A binder for this site must cover hydrophobic patches that lie among charged side chains, without burying a charge that has no partner. The target is a DUF4142 domain-containing protein from Thauera, possibly a single domain of it, and the site is mostly helical. All structures and binding outcomes here are calculated, not observed in experiments.

Target sequence: MAPHLTLASLLLVFAAGMTAQVHAADQQASTLSREACALVRHDIDAVSARIREAMAEHAKVPMRAADYETLAAALDSHFEALHTNRPTAGTQRVQASVLLSDMRDSVALMRRAARLDARQLAVLRIEQDHRLYELLLKTLDCAETPPTPNTADTAISR

Starting binder, a 76-residue miniprotein: MLLKLEKYTLFKSEDDYYVLAPYPKYANENNLPIFAESKEELKKIYKLGKKYGDAWVQSLTDEEFDEIIEAVEKEN

Predicted complex (target, then binder):
Amino acid sequence: MAPHLTLASLLLVFAAGMTAQVHAADQQASTLSREACALVRHDIDAVSARIREAMAEHAKVPMRAADYETLAAALDSHFEALHTNRPTAGTQRVQASVLLSDMRDSVALMRRAARLDARQLAVLRIEQDHRLYELLLKTLDCAETPPTPNTADTAISR
Amino acid sequence: MLLKLEKYTLFKSEDDYYVLAPYPKYANENNLPIFAESKEELKKIYKLGKKYGDAWVQSLTDEEFDEIIEAVEKEN
Repeated sequence: MAPHLTLASLLLVFAAGMTAQVHAADQQASTLSREACALVRHDIDAVSARIREAMAEHAKVPMRAADYETLAAALDSHFEALHTNRPTAGTQRVQASVLLSDMRDSVALMRRAARLDARQLAVLRIEQDHRLYELLLKTLDCAETPPTPNTADTAISR
Repeated sequence: MLLKLEKYTLFKSEDDYYVLAPYPKYANENNLPIFAESKEELKKIYKLGKKYGDAWVQSLTDEEFDEIIEAVEKEN
């Protein structure tokens, strides 16, 4: 057993915790296009920026219900974009689906939880899910050069 | 590695987050790794998660959490 304590170890824990691993066989092209990866990075960065902006704005004055609702609306648009550009194959499909579902449920709590500290917990959950989604992105093949498919009887066509 | 508990490891990631990660055999959709930039953030996650019964923290005991906070303090 090799020592752990690296990002790779964290991703193995994440993969094991989500589902039985779908081993990406040699026929698996579980990648996003360079364009889709760029869109995903954009929206992931925007989620982080919106949360940081809200926290900075309320460093001295706590967020009220209306502030959580405003943040939730902004995050919803980014989560819609992430859903549109999610991985559709491999272990990454399942991982992205679980994380996006949890982020969307947390947005609902941000809007509707009766207690403000429950809304605060919902933001904390989104931050945790966002961090895992960033790690998921590192496992995708978003190389600047498109991958060459093994079944490339056709030339580069997509 | 900062601390090894019965079901979790605590380490600092390459991106300077404290990460509390369950061992693979205990990991599931309700027991995912926890990330924090500070002990204050860890305390907030723990306090609110325990209050609302969030599965993320329910498997941690107060004793284990105290050990986690001590380990973060020693690292600093």

The binder's strands and loops lie against target L10, V13, F14 and the stretch from Q128 to L135, while its first helix meets target residues from R115 to E127. Each round makes one edit to the binder and compares the result with the current lead, initially the starting design.

## Round 1: K44Y

K44Y lowers predicted affinity. In the first helix, binder K44 packs against target L124, as the flexible hydrocarbon stem of a lysine can. A rigid ring may fit less well, but the variant has no reliable pose to confirm this.

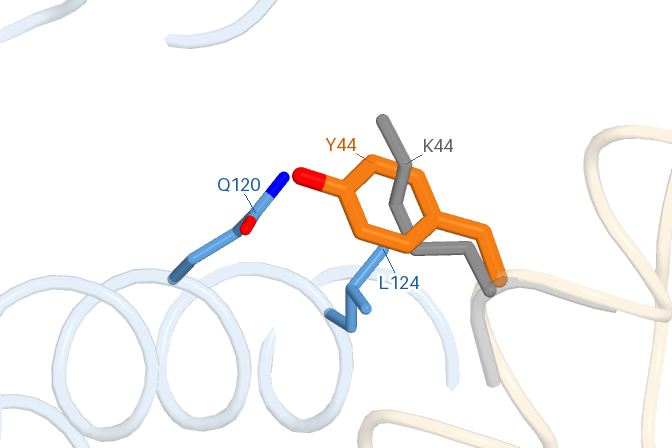
K44Y near target Q120 and L124, with the variant overlaid on the earlier pose, the old side chain gray, the new one orange and target residues blue. In every panel, a dashed line is a polar contact in that particular model; the description keeps to bonds found in a majority of the models.

## Round 2: Y52P

Y52P is strongly disfavored by the calculation. Binder Y52, in the same helix, hydrogen-bonds to target R115 and D117 and rests against D117, A118 and L121. Proline lacks both the aromatic ring and the hydroxyl and may also distort the helix, although the variant's placement is uncertain.

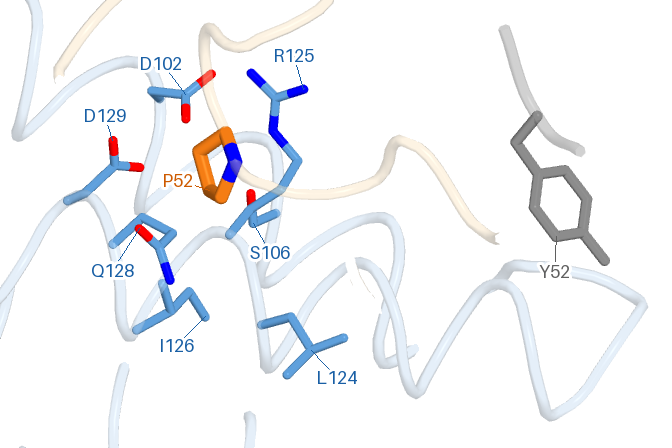
Y52P overlaid on the earlier pose, with target D102, S106, L124, R125, I126, Q128 and D129.

## Round 3: A27T

With A27T, the design ranks far lower. Binder A27 is a loop residue whose methyl group lies against target V13. The branched, partly polar threonine may suit that nonpolar contact poorly, though no dependable complex emerges.

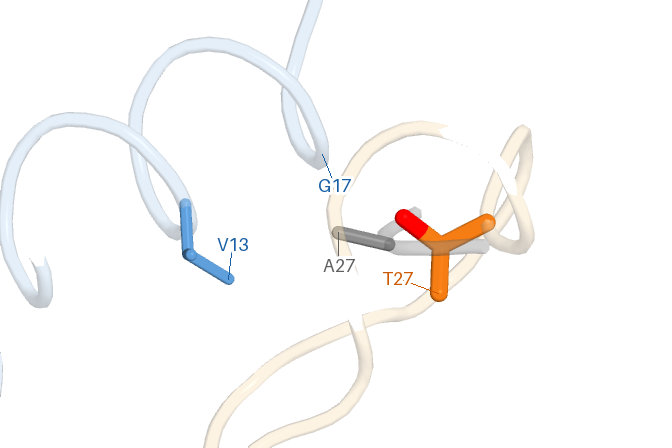
A27T overlaid on the earlier pose, beside target V13 and G17.

## Round 4: L48F

L48F is predicted to weaken binding greatly. Binder L48 projects from the first helix onto target D117, Q120 and L121. The variant's pose is unresolved, but since phenylalanine is also hydrophobic, size or shape is the likelier problem.

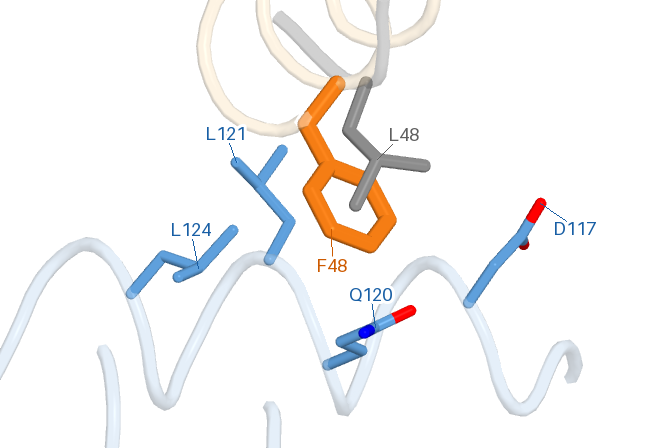
L48F overlaid on the earlier pose, among target D117, Q120, L121 and L124.

## Round 5: E14L

Predicted binding is reduced by E14L. Binder E14 sits in a loop with no persistent target contact, and the leucine variant cannot be placed reliably. The contacts leave this loss unexplained.

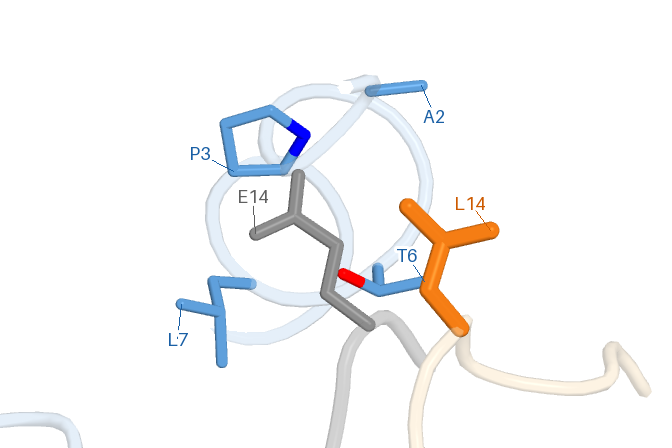
E14L with target A2, P3, T6 and L7.

## Round 6: P24H

The P24H variant ranks lower. Binder P24 lies against target V13, and its ring restricts the backbone of its loop. Histidine is more polar and removes that restraint; either could matter, but the resulting pose is too uncertain to tell.

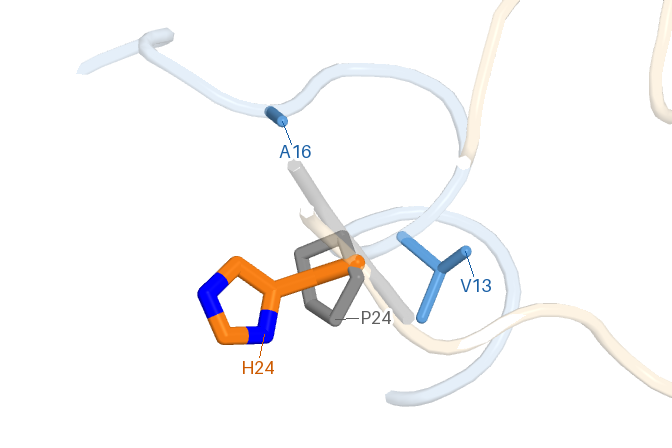
P24H beside target V13 and A16.

## Round 7: F35Y

Predicted affinity is much lower with F35Y. Binder F35, on the fourth strand, packs against target L10, R131, L132 and L135 and makes a backbone hydrogen bond to Q128. The added hydroxyl may find too little room or no partner in this largely nonpolar patch, though the variant's own contacts cannot be established.

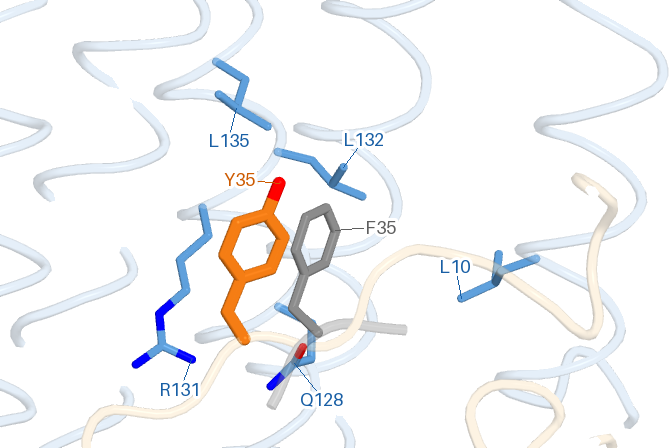
F35Y among target L10, Q128, R131, L132 and L135.

## Round 8: Y52A

Y52A sharply reduces predicted binding and leaves no trustworthy pose. A methyl group cannot reproduce the tyrosine's hydrogen bonds to target R115 and D117 or its coverage of A118 and L121. Because alanine suits helices, this suggests that the lost side chain matters, beyond any distortion caused by proline in round 2.

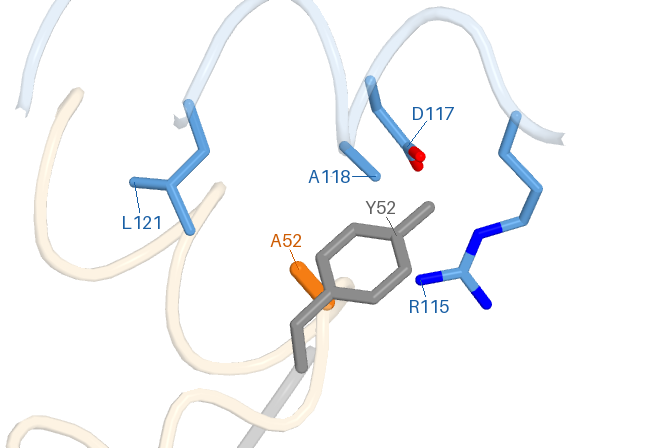
Y52A with target R115, D117, A118 and L121.

## Round 9: I34S

The calculation heavily disfavors I34S. Binder I34, on the fourth strand, only grazes target Q128, and the serine variant has no well-defined placement. So slight a contact does not explain the loss; isoleucine may instead support the binder's own fold.

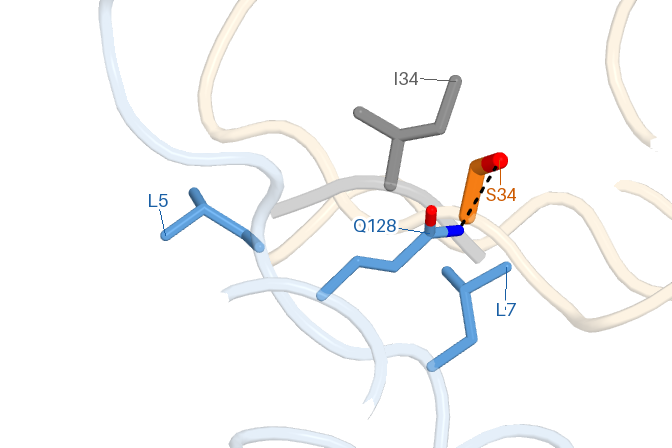
I34S with target L5, L7 and Q128.

## Round 10: F35L

F35L ranks far higher and becomes the current lead. Binder L35 keeps the backbone hydrogen bond to target Q128 and the packing on R131 and L132, and adds a backbone hydrogen bond to R131. The phenylalanine's contacts with target L10 and L135 are absent in this model, but binder E37 now packs against R131 and forms a salt bridge with it.

A smaller side chain plausibly lets the strand settle closer to the target helix. That would also fit the poor showing of the larger tyrosine.

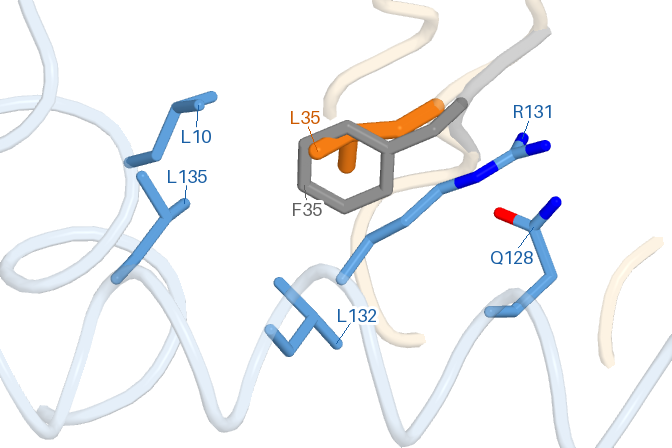
F35L among target L10, Q128, R131, L132 and L135.

## Round 11: A27T

Made on the lead carrying F35L, A27T lowers predicted affinity. Binder T27 has no lasting target contact, whereas alanine touches V13. Binder E37 also loses its salt bridge to target R131, and binder W56 leaves target R125 and Q128, suggesting that this loop edit shifts the wider interface.

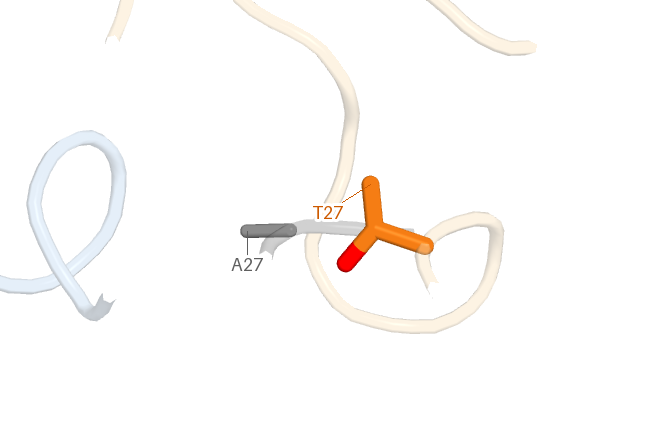
A27T with the old binder overlaid on the new pose, where no target residue is near enough to draw.

## Round 12: Y17D

Y17D is predicted to weaken binding substantially. On the third strand, binder Y17 packs against target R131, and aspartate replaces that packing with a salt bridge. An aromatic face may serve this arginine better than another acid, particularly with binder E37 already paired to it. Aspartate is also a poor strand former.

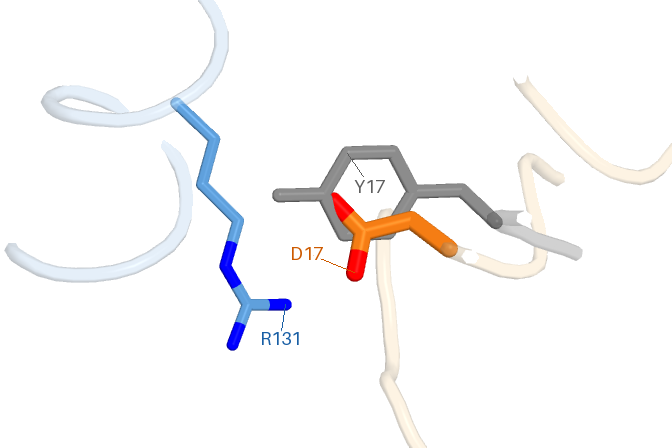
Y17D beside target R131.

## Round 13: E14F

The design ranks much lower with E14F. In the current lead, binder E14 just brushes target T6, and phenylalanine finds no stable contact. Binder E37 loses both its packing and its salt bridge with target R131. As with leucine, a hydrophobic replacement seems to gain nothing here, and local contacts do not explain the distant loss.

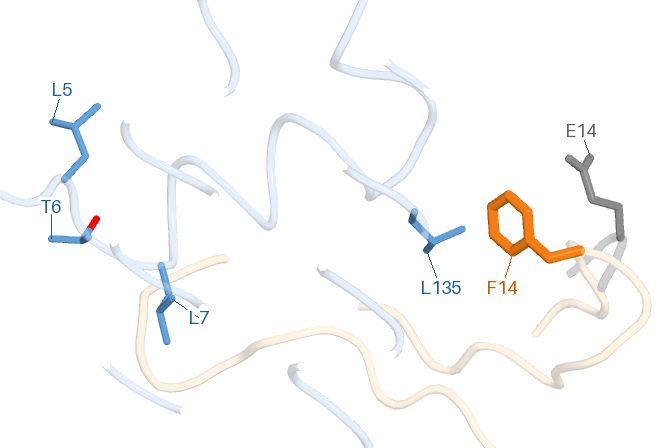
E14F with target L5, T6, L7 and L135.

## Round 14: G49M

Predicted binding is greatly reduced by G49M. Binder G49, in the first helix, has only marginal contact with target L121, and methionine packs against it. Binder P24 and E29 gain contacts with target V13 and M18 respectively, but binder W56 loses target R125 and Q128. The added bulk may displace the binder at a cost that the new packing does not repay.

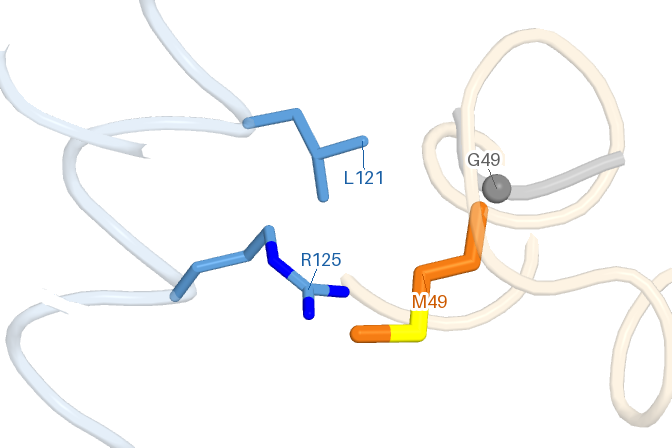
G49M near target L121 and R125.

## Round 15: W56G

W56G leaves predicted binding essentially unchanged, and the current lead is retained. Binder W56, a loop residue, lies against target R125 and Q128, whereas glycine makes no consistent contact. The large ring apparently contributes little net benefit on this polar surface.

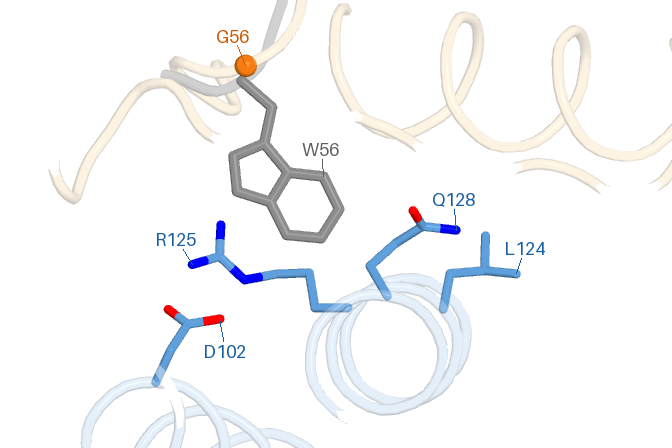
W56G with target D102, L124, R125 and Q128.

## Round 16: W56R

W56R is favored by the calculation and joins F35L in the current lead. In place of tryptophan's packing on target R125 and Q128, binder R56 forms salt bridges with target D102 and D129. These appear to outweigh the nearby positive charge of R125. Since removing the ring alone has little effect, the gain probably comes from charge pairing.

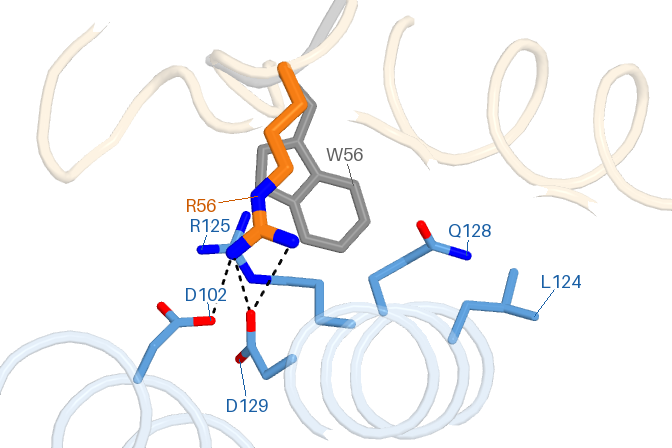
W56R among target D102, L124, R125, Q128 and D129.

## Round 17: G49M

On the lead carrying F35L and W56R, G49M ranks lower. Methionine again packs against target L121, which glycine scarcely reaches. Binder L32 gains contact with target V98, and binder P33 and L35 with target L132, but the salt bridge from binder E37 to target R131 disappears. The bulkier residue again seems to shift the binder unfavorably.

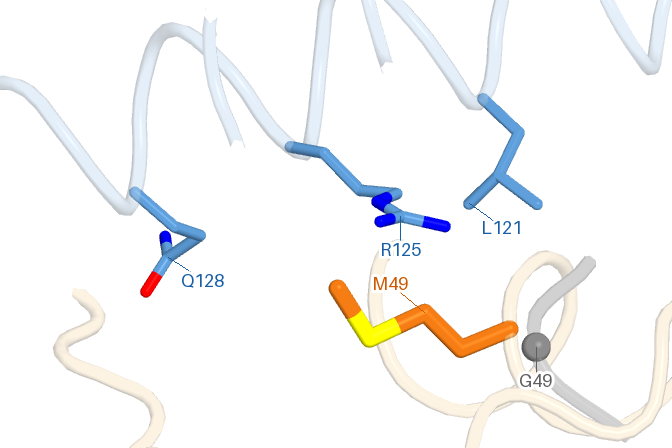
G49M near target L121, R125 and Q128.

## The final design and what the target wants

The best design overall carries F35L and W56R. It ranks far higher than the start, and its interface is predicted with confidence.

Final sequence: MLLKLEKYTLFKSEDDYYVLAPYPKYANENNLPILAESKEELKKIYKLGKKYGDARVQSLTDEEFDEIIEAVEKEN

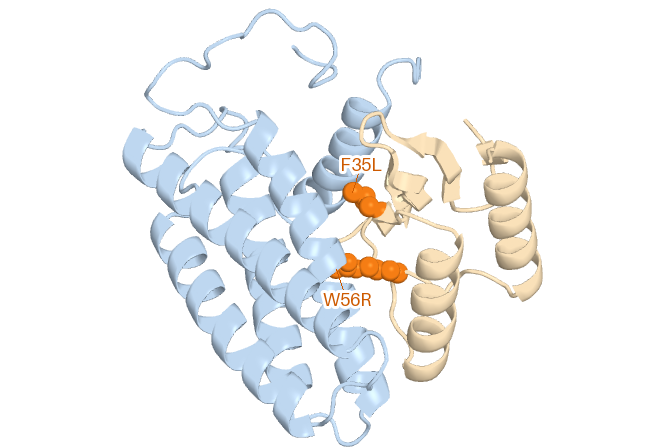
The final complex, with the target pale blue, the binder pale orange and the side chains that differ from the start as orange spheres.

The predictions favor a compact hydrophobic side chain at binder position 35, with leucine preferred to either aromatic tried. In the final model it packs on target L10 and R131 while its backbone hydrogen-bonds to Q128 and R131. Target R131 is also met by the ring of binder Y17, which is preferred to aspartate, and by the acids of binder E37 and E41. Binder F11, V19, L32 and P33, none of them varied, cover the nonpolar patch around target L10, F14 and L132.

Along the binder's first helix, the calculations favor keeping K44 against target L124, L48 against L121, the small glycine at 49, and Y52 for packing and hydrogen bonding around target D117. At binder position 56 they favor a long, positively charged side chain that reaches target D102 and D129.

The predictions argue against added bulk at binder positions 27, 35, 44, 48 and 49, hydrophobic replacements for E14, histidine in place of P24, and shortening Y17, I34 or Y52. New contacts alone do not ensure higher predicted affinity: the favored edits add hydrogen bonds or salt bridges while leaving most of the interface in place.